# Side-chain swaps in a nanobody against a SnoaL-like domain protein

The target was a SnoaL-like domain protein from Bacteroidota.

Target sequence: MLKIQKNNTPKKESITINNQNTMDLTKISNPTVKNAIEALQANDKNAWYAFFTDDVTFTDDGRTMNFKSFFDNAFNHKEKFLTIDQVDNDGKNITGNFYAGQWGTFKVFFNFHQQADGKFNRLDIGQAR

Starting nanobody, numbered sequentially along the chain: QVQLQESGGGSVQAGGSLTLSCAASGYTDSLNYYGWFRQAPGKENEGVAAIDTKDGSTTYADSVKGRFTISRDNAKDTVYLRMNSLKPEDTAIYYCASGKEAGYYIEEYDYWGQGTQVTVSS

All structures and binding effects here are a model's predictions, plausible perhaps, but not measured.

## Round 1: Y33D

Binder Y33, in CDR1, hydrogen-bonded to target R63. The predicted effect of Y33D was unfavorable for binding. Aspartate only grazed R63, although binder Y104 gained a hydrogen bond to target D60. The shorter side chain probably gave up one bond without reaching far enough for a salt bridge. The starting design remained the reference.

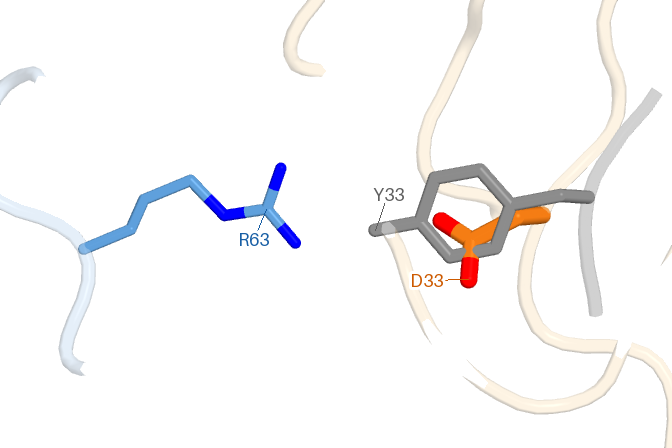
Y33D beside target R63, with the old side chain gray, the new one orange and target residues blue. The close-ups each come from a single predicted structure, whose polar contacts are dashed; a bond that most other predictions lack is treated as absent in the text.

## Round 2: Y104N+E108R

In CDR3, binder Y104 rested against target F70 and W103, with a backbone hydrogen bond to the latter, while E108 skimmed target N73. For Y104N+E108R, the computed verdict was strongly unfavorable. The variant could not be placed reliably, so contacts could neither explain the loss nor assign it to either swap.

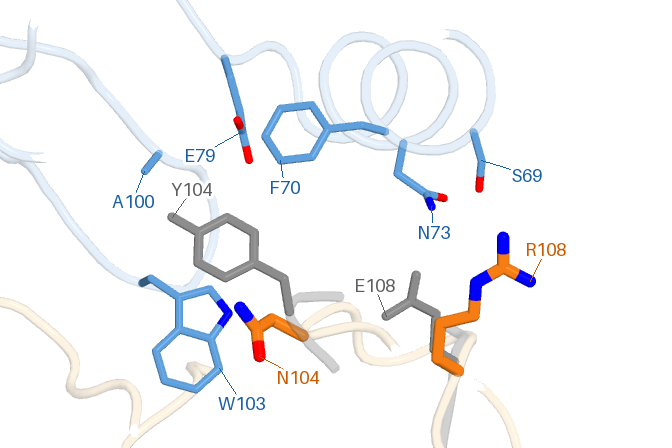
Y104N+E108R laid onto the earlier pose, with target S69, F70, N73, E79, A100 and W103.

## Round 3: T59I

Binder T59, in CDR2, lay against target W103. The T59I change seemed to help predicted binding. Isoleucine kept the same partner, and replacing a hydroxyl with hydrocarbon probably suited the broad indole ring better. This variant became the reference.

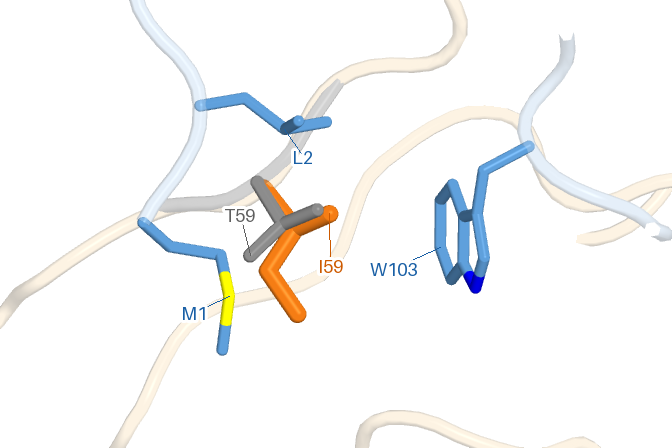
T59I with target M1, L2 and W103, the old binder laid onto the new pose.

## Round 4: S57Y+E108D

In the reference, binder S57 in CDR2 only brushed target R63, and E108 did the same to target S69 and N73. The bottom line on S57Y+E108D was improved modelled binding.

Y57 hydrogen-bonded to target D61 and leaned on R63, while D108 hydrogen-bonded to N73. Binder Y33 lost its bond to R63. Either swap could have helped by turning a glancing contact into a defined one, and both were carried forward.

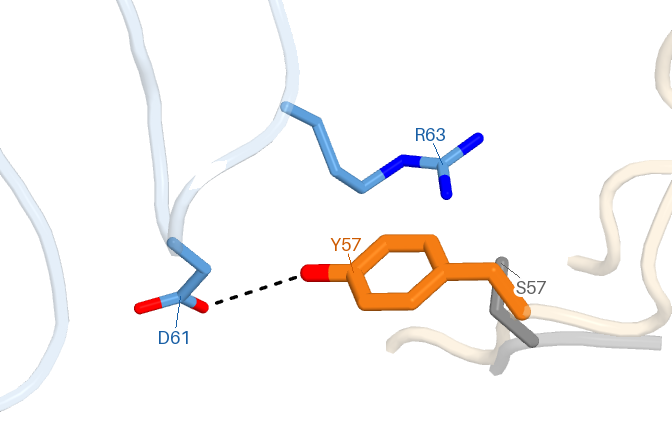
S57Y with target D61 and R63.

## Round 5: A50I+Y57D

Binder A50, in CDR2, hardly reached target W103, while Y57 engaged target D61 and R63. When binding was computed for A50I+Y57D, the result was a loss relative to the reference.

I50 pressed against W103, D57 formed a salt bridge with R63, and binder Y33 regained its bond to R63. These gains may have been too small to replace the ring and hydrogen bond of Y57, though this round did not separate the swaps.

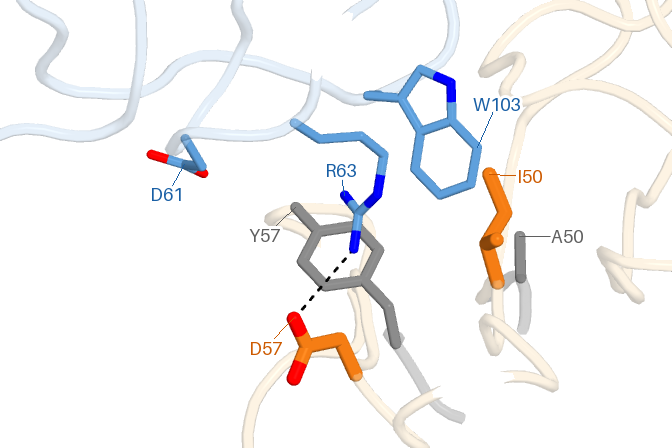
A50I+Y57D with target D61, R63 and W103.

## Round 6: Y104I+D108M

Binder Y104 now touched target D60, M65 and F70, hydrogen-bonding to D60 and, through its backbone, to target W103. Binder D108 bonded to target N73. With Y104I+D108M in place, the binder appeared to match the reference in predicted binding.

I104 kept the backbone bond and settled against W103. M108 merely skirted target S69, F70 and N73, and binder I106 lost a backbone bond to target Q102. New nonpolar contact may have offset the lost bonds. Neither swap was kept.

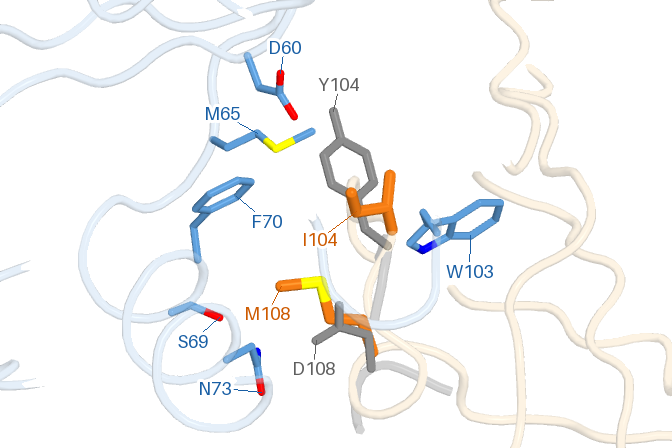
Y104I+D108M with target D60, M65, S69, F70, N73 and W103.

## Round 7: Y105L

Binder Y105, in CDR3, nestled among target F70, N73, A74, H77 and E79 and hydrogen-bonded to E79. For Y105L, the predicted verdict was strongly unfavorable.

Leucine retained only N73. Binder A50 gained contact with target W103, but framework A61 and D62 lost their hold on it. A shorter, branched side chain apparently could not fill this largely helical site.

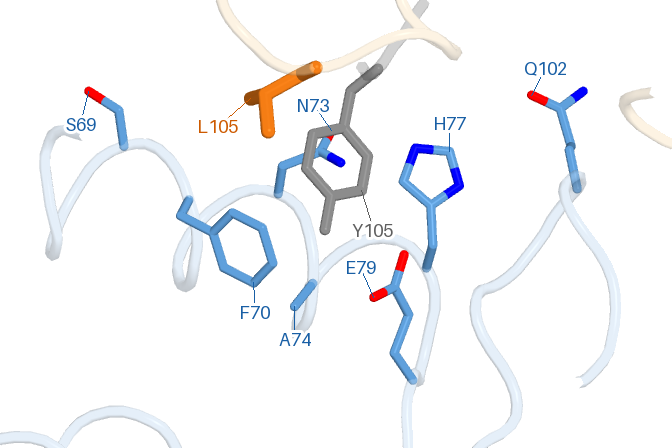
Y105L with target S69, F70, N73, A74, H77, E79 and Q102.

## Round 8: I59W+Y104M

Binder I59 touched target W103, and Y104 met target D60, M65, F70 and W103. The I59W+Y104M change seemed to do nothing appreciable to computed binding. W59 stayed against W103, while M104 lost D60 but kept M65, F70 and the backbone bond to W103. Both positions may accept other hydrophobic residues, unless opposing effects cancelled. The reference stood.

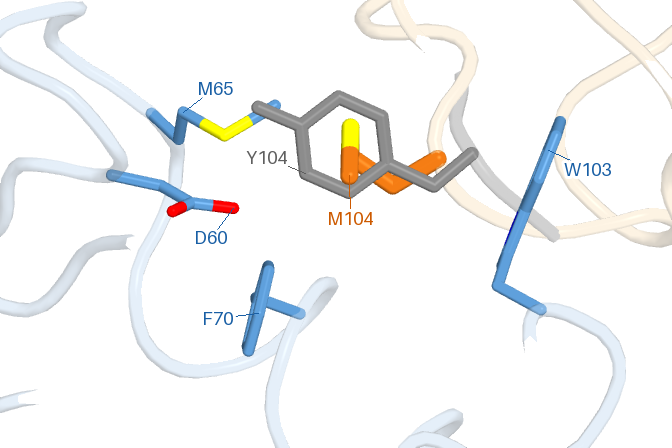
Y104M with target D60, M65, F70 and W103.

## Round 9: Y105M

Binder Y105 spanned the target patch from F70 to E79. The net outcome of Y105M was poorer predicted binding. Methionine reached target N73, H77, Q102 and W103 but gave up F70, A74 and E79, and binder D62 lost contact with target F106. Its flexible chain perhaps salvaged more packing than leucine had, without replacing the ring or hydroxyl.

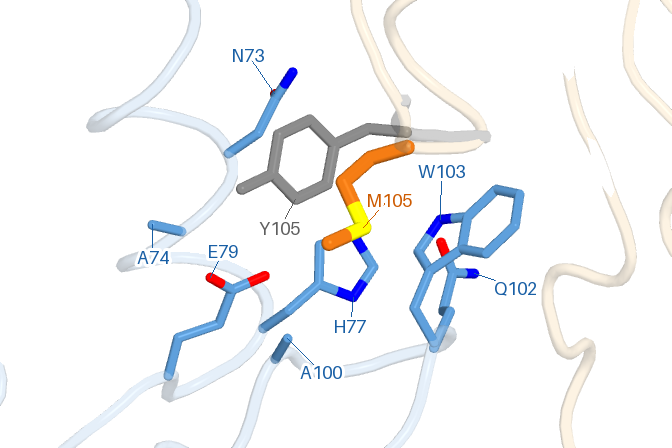
Y105M with target N73, A74, H77, E79, A100, Q102 and W103.

## Round 10: Y57D

Binder Y57 hydrogen-bonded to target D61 and lay along target R63. Modelling Y57D alone gave a large loss in binding relative to the reference.

D57 formed a salt bridge with R63, but the pose shifted, bringing binder I106 and W112 against target I4. Binder D52 and D55 already paired with R63, so a third carboxylate, near acidic D61, was probably a poor trade for tyrosine. The milder loss in round 5 suggested that A50I had cushioned this swap.

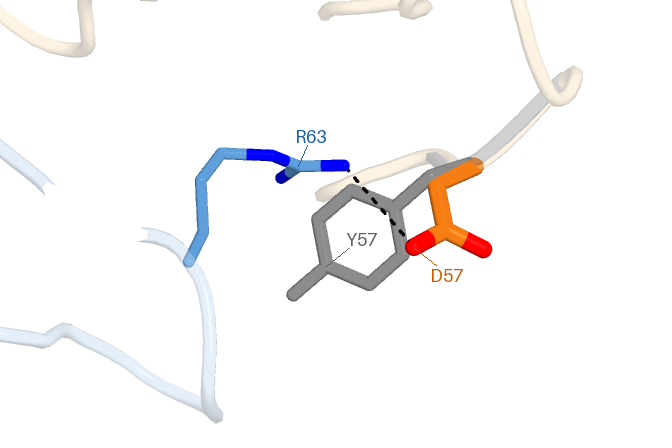
Y57D with target R63, the old binder laid onto the new pose.

## Round 11: Y105N

Binder Y105 covered target F70, N73, A74 and H77 while bonding to target E79. With Y105N in place, the binder was predicted to fall far short of the reference. Asparagine touched only N73, and binder E107 no longer packed against H77. A small polar group apparently lacked the reach and surface needed here.

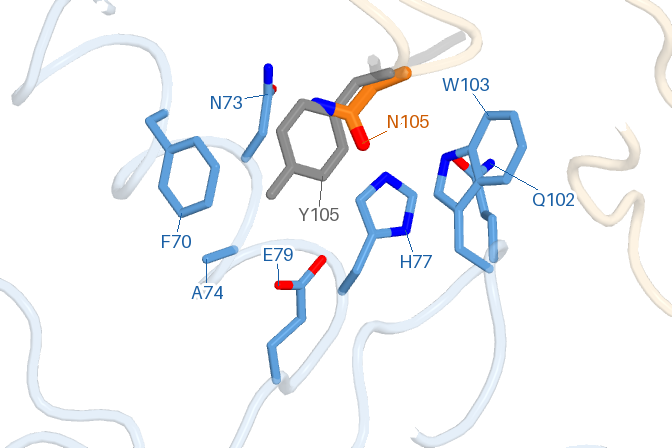
Y105N with target F70, N73, A74, H77, E79, Q102 and W103.

## Round 12: D55Y

Binder D55, in CDR2, formed a salt bridge with target R63. The modelled verdict on D55Y was strongly unfavorable. Tyrosine scarcely met R63, and binder D108 lost its bond to target N73. Position 55 probably needed its negative charge, unlike nearby 57, where tyrosine had fared better than aspartate.

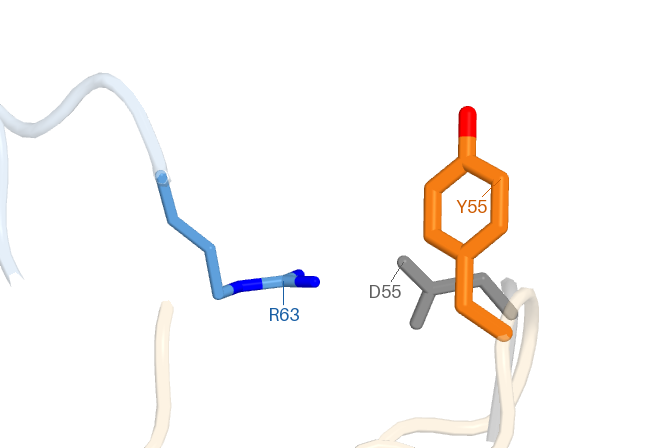
D55Y with target R63.

## Round 13: Y105D

Binder Y105 offered its ring to the target helix around N73 and its hydroxyl to target E79. The Y105D change seemed to hurt predicted binding. Aspartate packed only against N73 and put a negative charge near E79. Lost packing and repulsion were likely causes, although the contacts did not explain why asparagine had fared worse.

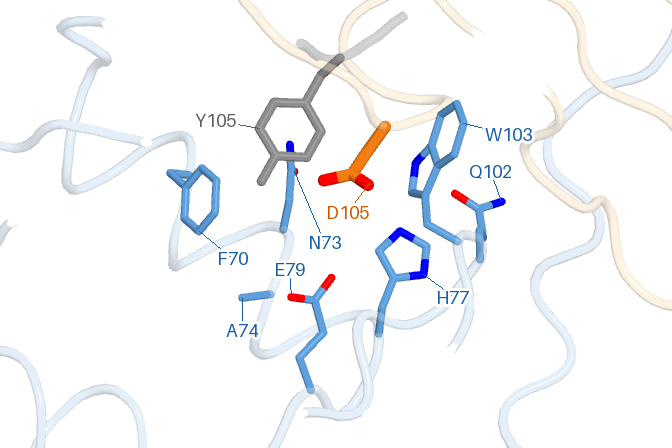
Y105D with target F70, N73, A74, H77, E79, Q102 and W103.

## Round 14: Y57N+E107R

Binder Y57 engaged target D61 and R63, while E107, in CDR3, hydrogen-bonded to target N76 and H77 and rested on the latter. The upshot of Y57N+E107R was much poorer computed binding. No dependable arrangement of the complex emerged, so the missing ring, the charge reversal or both could have been responsible.

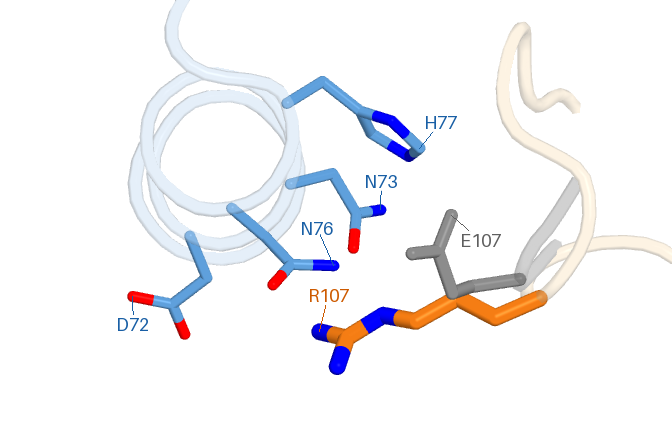
E107R laid onto the earlier pose, with target D72, N73, N76 and H77.

## Round 15: Y33Q+Y104R

Binder Y33 by now only grazed target R63, while Y104 contacted target D60, M65, F70 and W103. With Y33Q+Y104R in place, the binder was predicted to outbind the reference.

Q33 made no lasting target contact. R104 formed a salt bridge with target E79, hydrogen-bonded to the backbone of target A100, and lay against W103 while keeping its backbone bond there. Binder I106 and D108 lost their bonds to target Q102 and N73, respectively. Arginine's reach and charge plausibly suited this site, but neither swap was tried alone. Both were kept.

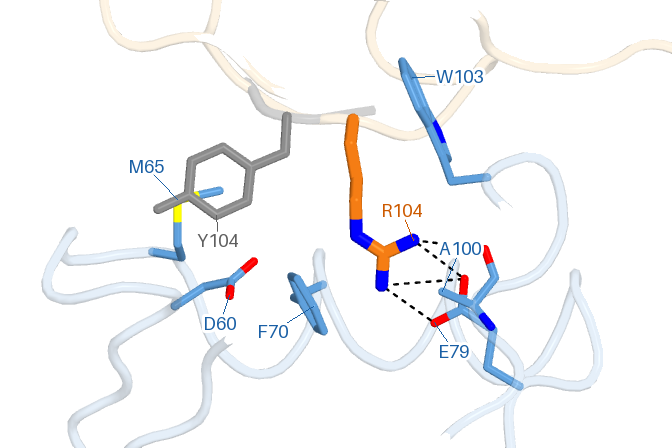
Y104R with target D60, M65, F70, E79, A100 and W103.

## The final design

The best design carried Y33Q+S57Y+T59I+Y104R+E108D and was predicted, in a confidently modelled complex, to bind far better than the start.

Final sequence: QVQLQESGGGSVQAGGSLTLSCAASGYTDSLNQYGWFRQAPGKENEGVAAIDTKDGYTIYADSVKGRFTISRDNAKDTVYLRMNSLKPEDTAIYYCASGKEAGRYIEDYDYWGQGTQVTVSS

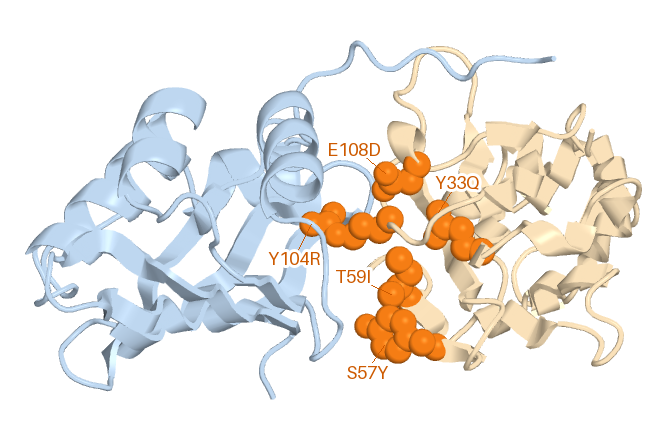
The final complex, with the target pale blue, the binder pale orange and side chains that differ from the start as orange spheres.

## What the target wants from a binder

Around target R63 and D61, the predictions favored aspartate at binder 55 and tyrosine at 57, alongside the untested D52 salt bridge. Against target W103, they preferred isoleucine to threonine at binder 59, with framework F37, A61 and D62 also in contact.

The target patch from F70 to E79 called for tyrosine at binder 105, where every replacement lowered predicted binding. Binder 104 appeared more permissive, though it was changed only in paired swaps: isoleucine and methionine accompanied parity, arginine a gain and asparagine a large loss.

The predictions argued against aspartate at binder 33 or 57, removing the charge at 55, combining Y57N with E107R, and trading the ring of Y105 for a smaller side chain.